The target is a DUF1330 domain-containing protein from Bacteroidota.

Target sequence: MEPNTSERLYITLLLFVKGGKENVFLEYEAAVLPILPKYNGMLHYRIRPEQTAYIQPKEDVPYEIHLVSFASDTDFDNYRQDPERQQYTPLFQESVEKIVLVKGHIMS

Starting minibinder: EEEEERERRRLLRYLLIVVRVALRLLRESDIGDGVEEREVEEEDEEGEVRVRFTIIIANANVFF

All structures and binding changes here are computed predictions, unconfirmed by measurement.

Binder loop residue Glu48 has no lasting contact with the target. If the starting design acquires Glu48→Arg, which way is binding predicted to move? Probably nowhere. Arginine only grazes target Ser108, and the starting design remains the current lead.

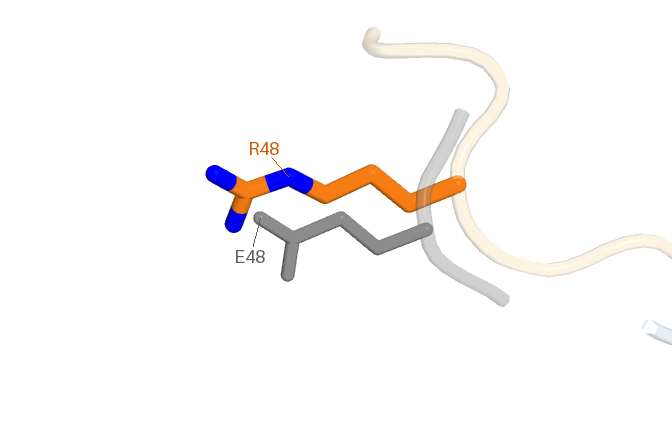
Glu48→Arg, with the old side chain gray and the new one orange; target residues, blue in close-ups, are too distant to appear. Only one of the repeated predictions is pictured each time, with dashes for its possible hydrogen bonds; only those that persist from model to model count as bonds in the text.

In the binder's helix, Ala22 brushes target Leu14, Val100 and Val102. Is the Ala22→Phe mutant better, worse or the same? About the same, by prediction. The ring settles against Leu14 and Val100, but binder Val19 and Leu23 lose target Ile65 and Leu14, so gains and losses may cancel.

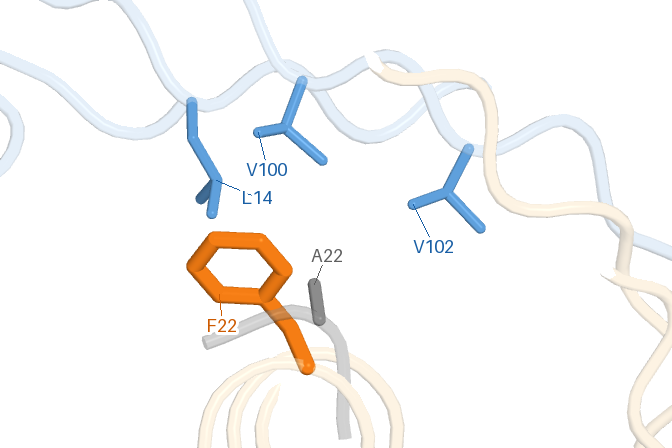
Ala22→Phe beside target Leu14, Val100 and Val102.

Ile56, on the binder's second strand, rests against target Leu101 and pairs with its backbone. Does Ile56→Phe leave predicted affinity intact? Yes. Phenylalanine keeps both interactions, as expected where the hydrogen bonding belongs to the main chain.

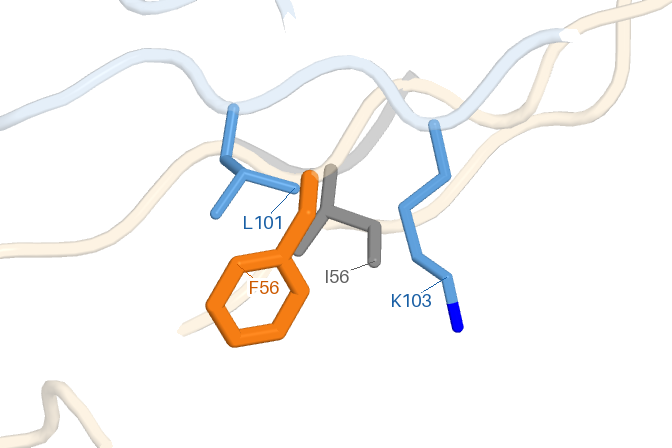
Ile56→Phe with target Leu101 and Lys103.

The binder's helical Val19 meets target Ile65, and its strand residue Ile55 meets Val102. Where would Val19→Gly/Ile55→Val send predicted binding? Downward. Valine still reaches Val102, but glycine loses Ile65, and other helix contacts disappear. Glycine removes hydrophobic surface and tends to loosen helices, making it the likelier cause, though neither mutation is tested alone.

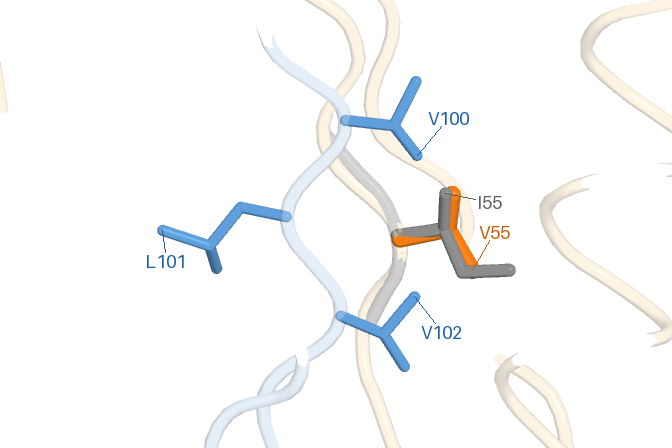
Ile55→Val with target Val100, Leu101 and Val102.

Binder Tyr14 lies against target Tyr10, Leu67 and Ile106, while Thr54 pairs with the backbone of target Lys103. How does Tyr14→Arg/Thr54→Met compare with the current lead? It is predicted to be worse. The strand pairing survives, but Arg14 retains only Ile106. This largely hydrophobic patch plausibly prefers a ring to a charge, although methionine may share the blame.

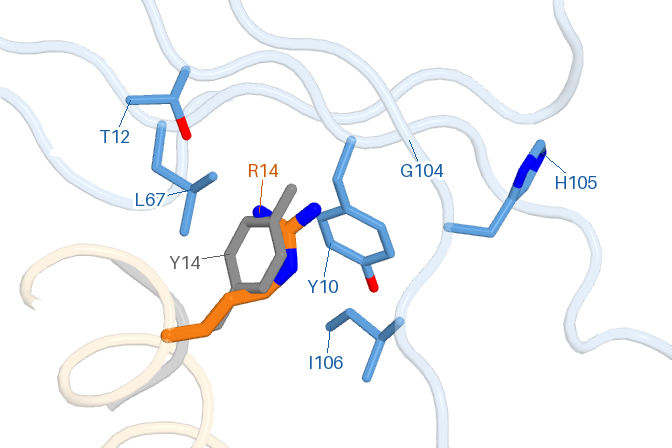
Tyr14→Arg near target Tyr10, Leu67 and Ile106.

On the binder's strands, Glu41 touches target Met107 and Ile55 touches Val102. Does modelled affinity survive Glu41→Ile/Ile55→Trp? Yes, it holds. Ile41 hardly reaches Met107, while tryptophan stays on Val102, suggesting that position 55 has room for bulk.

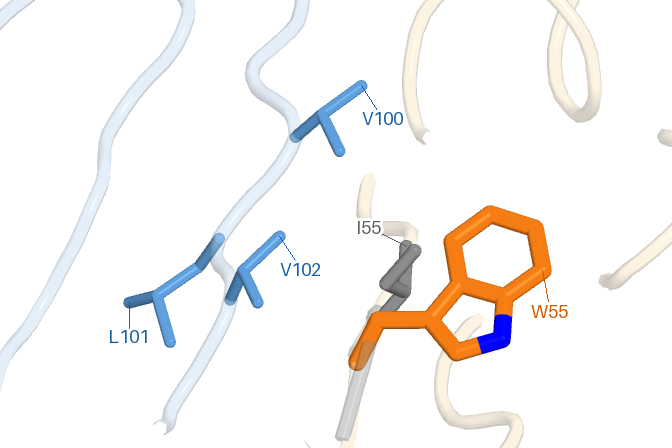
Ile55→Trp alongside target Val100, Leu101 and Val102.

Early in the binder's helix, Arg8 leans on target Tyr45 and shares a backbone hydrogen bond with it, while Leu11 contacts target Tyr10, His44 and Leu67. Which way would Arg8→Glu/Leu11→Lys push binding? The prediction stays flat. Glu8 keeps the backbone bond and adds a hydrogen bond to Tyr45. Lys11 loses Leu67 but keeps the others and hydrogen-bonds to His44, so polar contacts may offset lost packing.

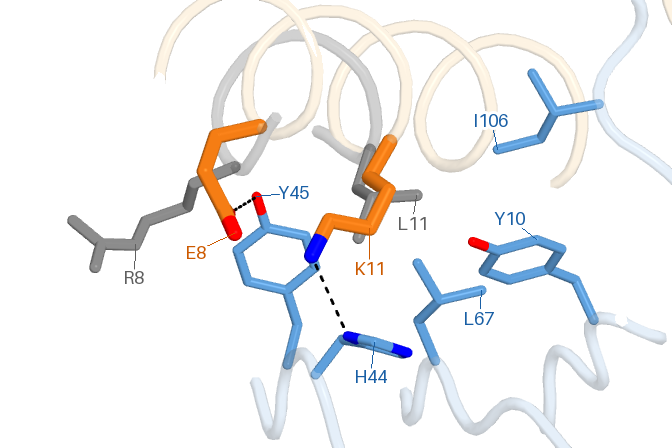
Arg8→Glu/Leu11→Lys around target Tyr10, His44, Tyr45 and Leu67.

In the binder's loops, Ile31 has no stable partner, while Phe63 nestles against target Phe92, Ile99 and Leu101. Is Ile31→Ala/Phe63→Asn better, worse or the same? Much the same, as computed. Ala31 stays unengaged. Asn63 retains Phe92 and hydrogen-bonds to target Arg85 and Thr89, perhaps compensating for the missing ring.

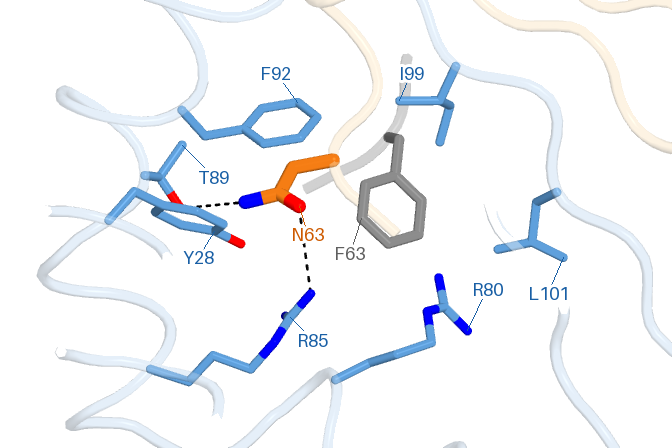
Phe63→Asn among target Arg85, Thr89, Phe92, Ile99 and Leu101.

Binder helix residue Leu26 touches target Phe16 and Val100. Binder loop residue Ala60 touches target Phe92, Val96 and Glu97, pairing with the Glu97 backbone. Does Leu26→Tyr/Ala60→Gly leave affinity unchanged? No, predicted affinity rises, and this mutant becomes the current lead.

Tyr26 keeps leucine's partners, adds target Lys98 and Asp60, and hydrogen-bonds to the latter. A ring with a polar tip seems suited to this mixed surface. Gly60 keeps only the backbone bond but may let the loop relax, so either mutation could be responsible.

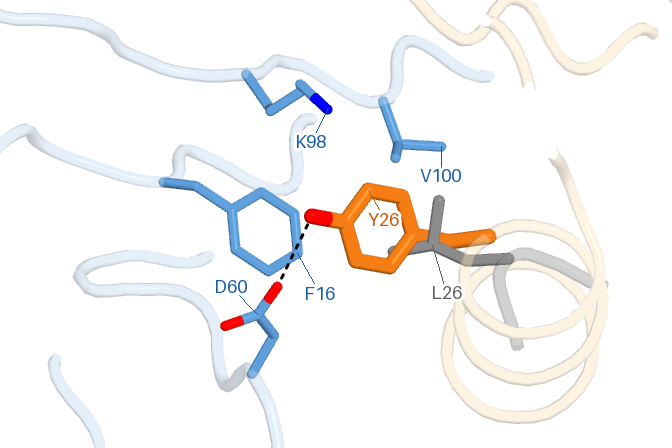
Leu26→Tyr with target Phe16, Asp60, Lys98 and Val100.

Binder Tyr26 now spans that surface, while loop residue Asp30 stays clear of the target. If the current lead acquires Tyr26→Leu/Asp30→Glu, where does predicted binding go? Probably nowhere. Leucine loses target Asp60 but holds Phe16, Lys98 and Val100, and Glu30 finds no partner. This hints that tyrosine's hydrogen bond is dispensable and that Gly60 contributes to the earlier gain. The current lead keeps Tyr26.

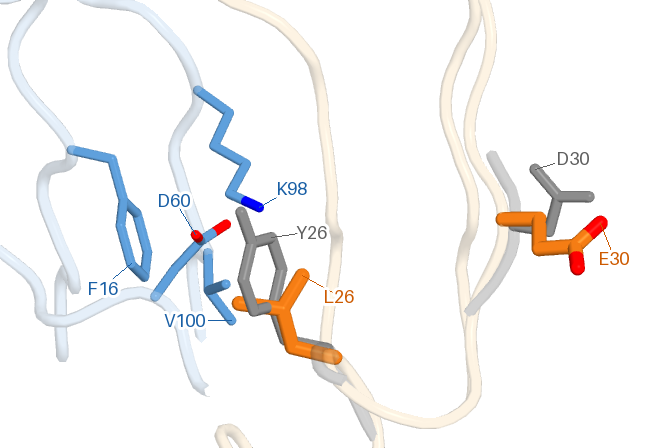
Tyr26→Leu/Asp30→Glu with target Phe16, Asp60, Lys98 and Val100.

Leu12 in the binder's helix sits against target Tyr45. Does Leu12→Tyr beat, trail or match the current lead? It roughly matches it in the prediction. The new ring only skims Tyr45, so close packing here appears optional.

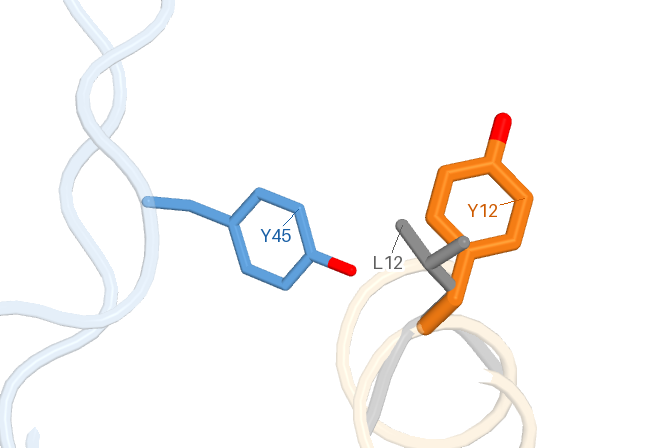
Leu12→Tyr next to target Tyr45.

Binder strand residue Phe53 presses on target Val102. Does Phe53→Met leave affinity where it is? No, predicted affinity increases greatly, and the mutation joins the current lead. Methionine still touches Val102, binder Ala22 settles onto target Leu14, and binder Phe64 lets go of target Ile99 and Leu101. A flexible side chain might seat the helix better, but the contacts alone do not explain so large a gain.

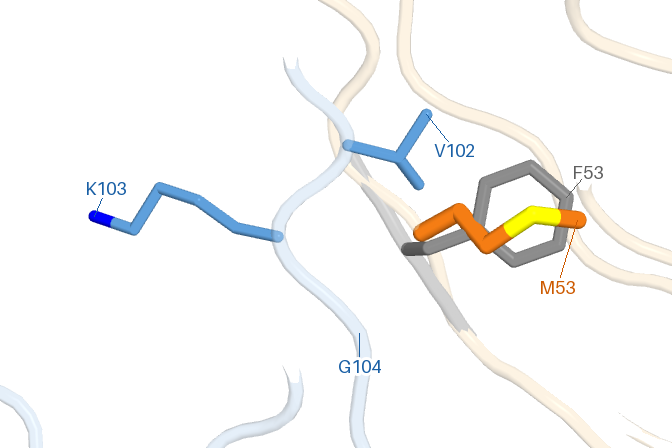
Phe53→Met beside target Val102, Lys103 and Gly104.

Along the binder's helix, Arg10 contacts target Ile106 and Ala22 contacts Leu14. Which direction would binding take with Arg10→Met/Ala22→Trp? Sharply downward, by prediction. Met10 keeps Ile106. Trp22 reaches target Leu14, Phe16, Pro62 and Val100, but binder Val19, Leu23 and Tyr26 lose Ile65, Leu14 and Phe16, respectively. Tryptophan may crowd out its neighbours, although the starting design tolerates phenylalanine here and Met10 could also matter.

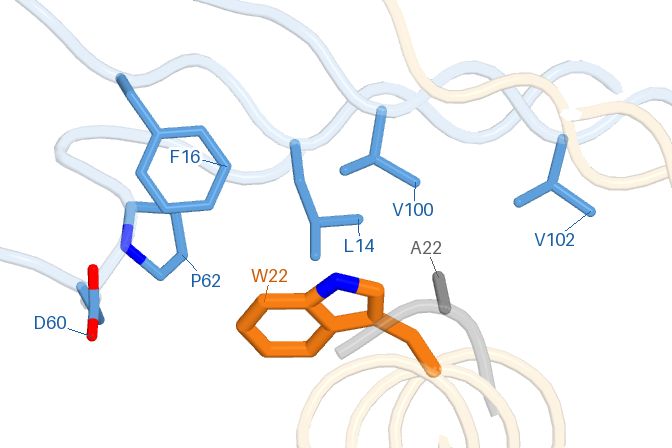
Ala22→Trp among target Leu14, Phe16, Pro62 and Val100.

Binder strand residue Arg52 pairs with the backbone of target His105 and lies along Met107. Is Arg52→Gln better, worse or the same? Predicted binding is about the same. Glutamine gives up Met107 but preserves the pairing, probably the more important interaction.

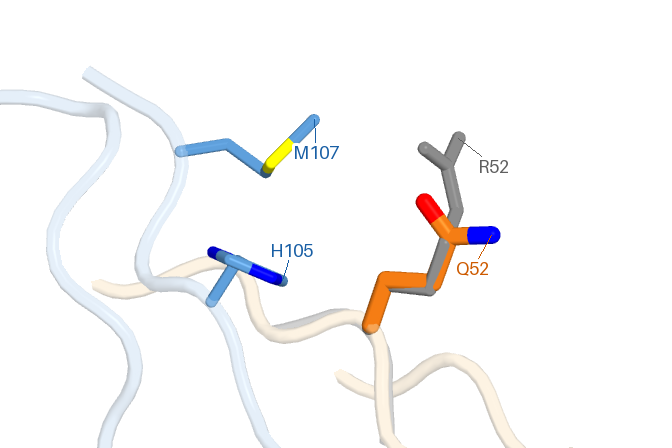
Arg52→Gln with target His105 and Met107.

Binder Tyr26 contacts target Phe16, Asp60, Lys98 and Val100, and Thr54 pairs with target Lys103. Does Tyr26→Trp/Thr54→Ile leave affinity intact? No, computed affinity drops steeply. Both replacements keep those partners, but binder Arg27 loses its salt bridge to target Glu59. The wider ring may displace that neighbour. However, both mutants that replace Thr54 fare worse, so the cause is unresolved.

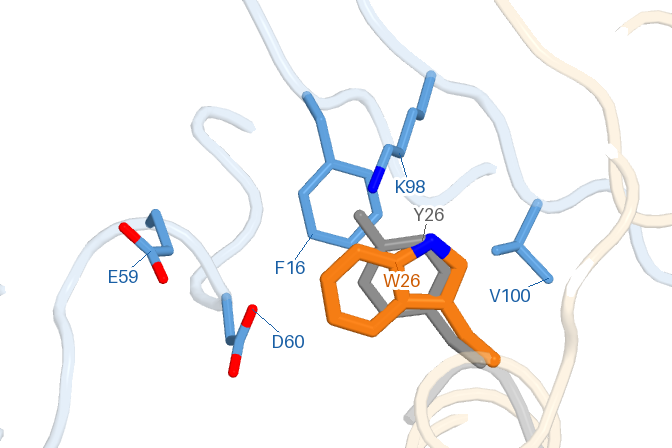
Tyr26→Trp near target Phe16, Glu59, Asp60, Lys98 and Val100.

Glu2, near the binder's N-terminus, has no steady target partner, while Leu12 rests on target Tyr45. Where would Glu2→Thr/Leu12→Arg move predicted binding? Upward, and both mutations are carried forward. Thr2 remains free and Arg12 only grazes Tyr45, so contacts offer little explanation. The shift toward positive charge might help.

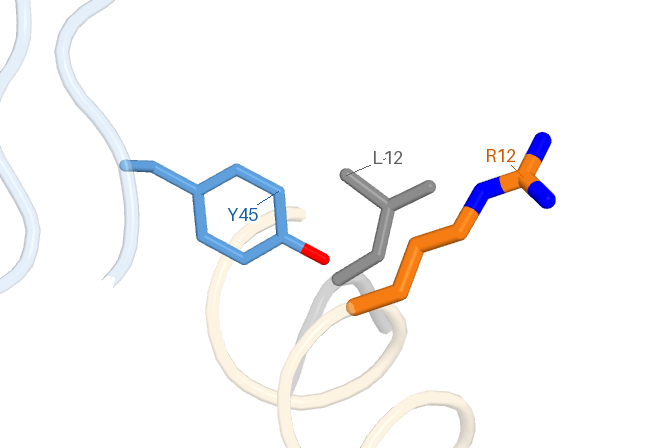
Leu12→Arg next to target Tyr45.

Binder Ala22 touches target Leu14, while strand residue Arg50 lies against target Met107 and pairs with its backbone. How does Ala22→Met/Arg50→Phe compare with the current lead? It is predicted to be far worse. Phe50 keeps both interactions, but Met22 meets target Val100 instead of Leu14. Binder Val19 loses Ile65, and Leu23 loses Leu14 and Pro62. Crowding is plausible, yet Ala22→Phe causes similar losses without penalty in the starting design, so the changed background or the missing arginine may matter.

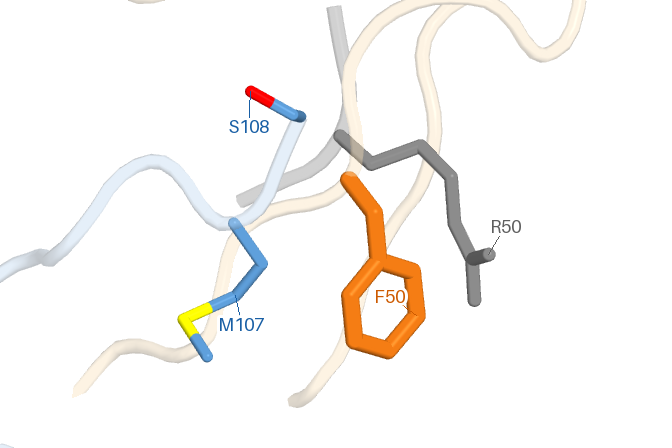
Arg50→Phe beside target Met107 and Ser108.

The best design in the series carries Glu2→Thr/Leu12→Arg/Leu26→Tyr/Phe53→Met/Ala60→Gly. It is predicted to bind far better than the start, with a confidently modelled interface.

Final sequence: ETEEERERRRLRRYLLIVVRVALRLYRESDIGDGVEEREVEEEDEEGEVRVRMTIIIANGNVFF

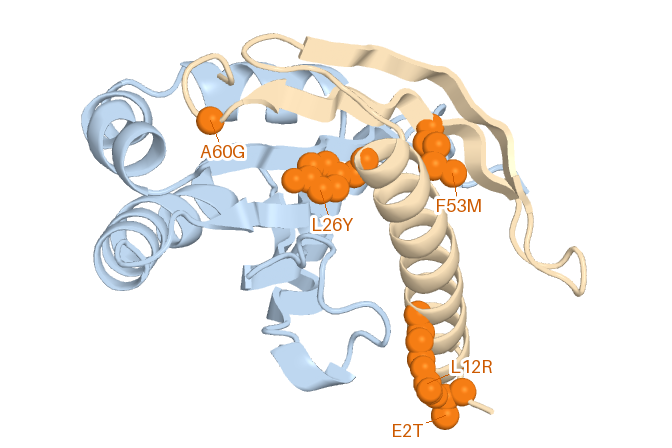
The final complex, with the target pale blue, the binder pale orange and side chains that differ from the start as orange spheres.

The predictions favor a binder that pairs a strand with the target's Glu97 to Met107 stretch, using the backbone at binder positions 50, 52, 54, 56, 58 and 60. Methionine at 53, against target Val102, is the clearest single side-chain preference. The binder's helix supplies hydrophobic packing through Leu11, Tyr14, Leu15, Val18, Val19, Ala22 and Leu23, with tyrosine or leucine at 26 and Arg27 facing target Glu59. Gly60 is favored in combination with Tyr26, as is Thr2 with Arg12.

Binder positions 48, 52, 56 and 63 look forgiving. The predictions disfavor glycine at 19, arginine at 14, tryptophan at 26, and tryptophan or methionine at 22, though each warning comes from a paired mutation. Added bulk looks least promising where it costs neighbouring residues their contacts.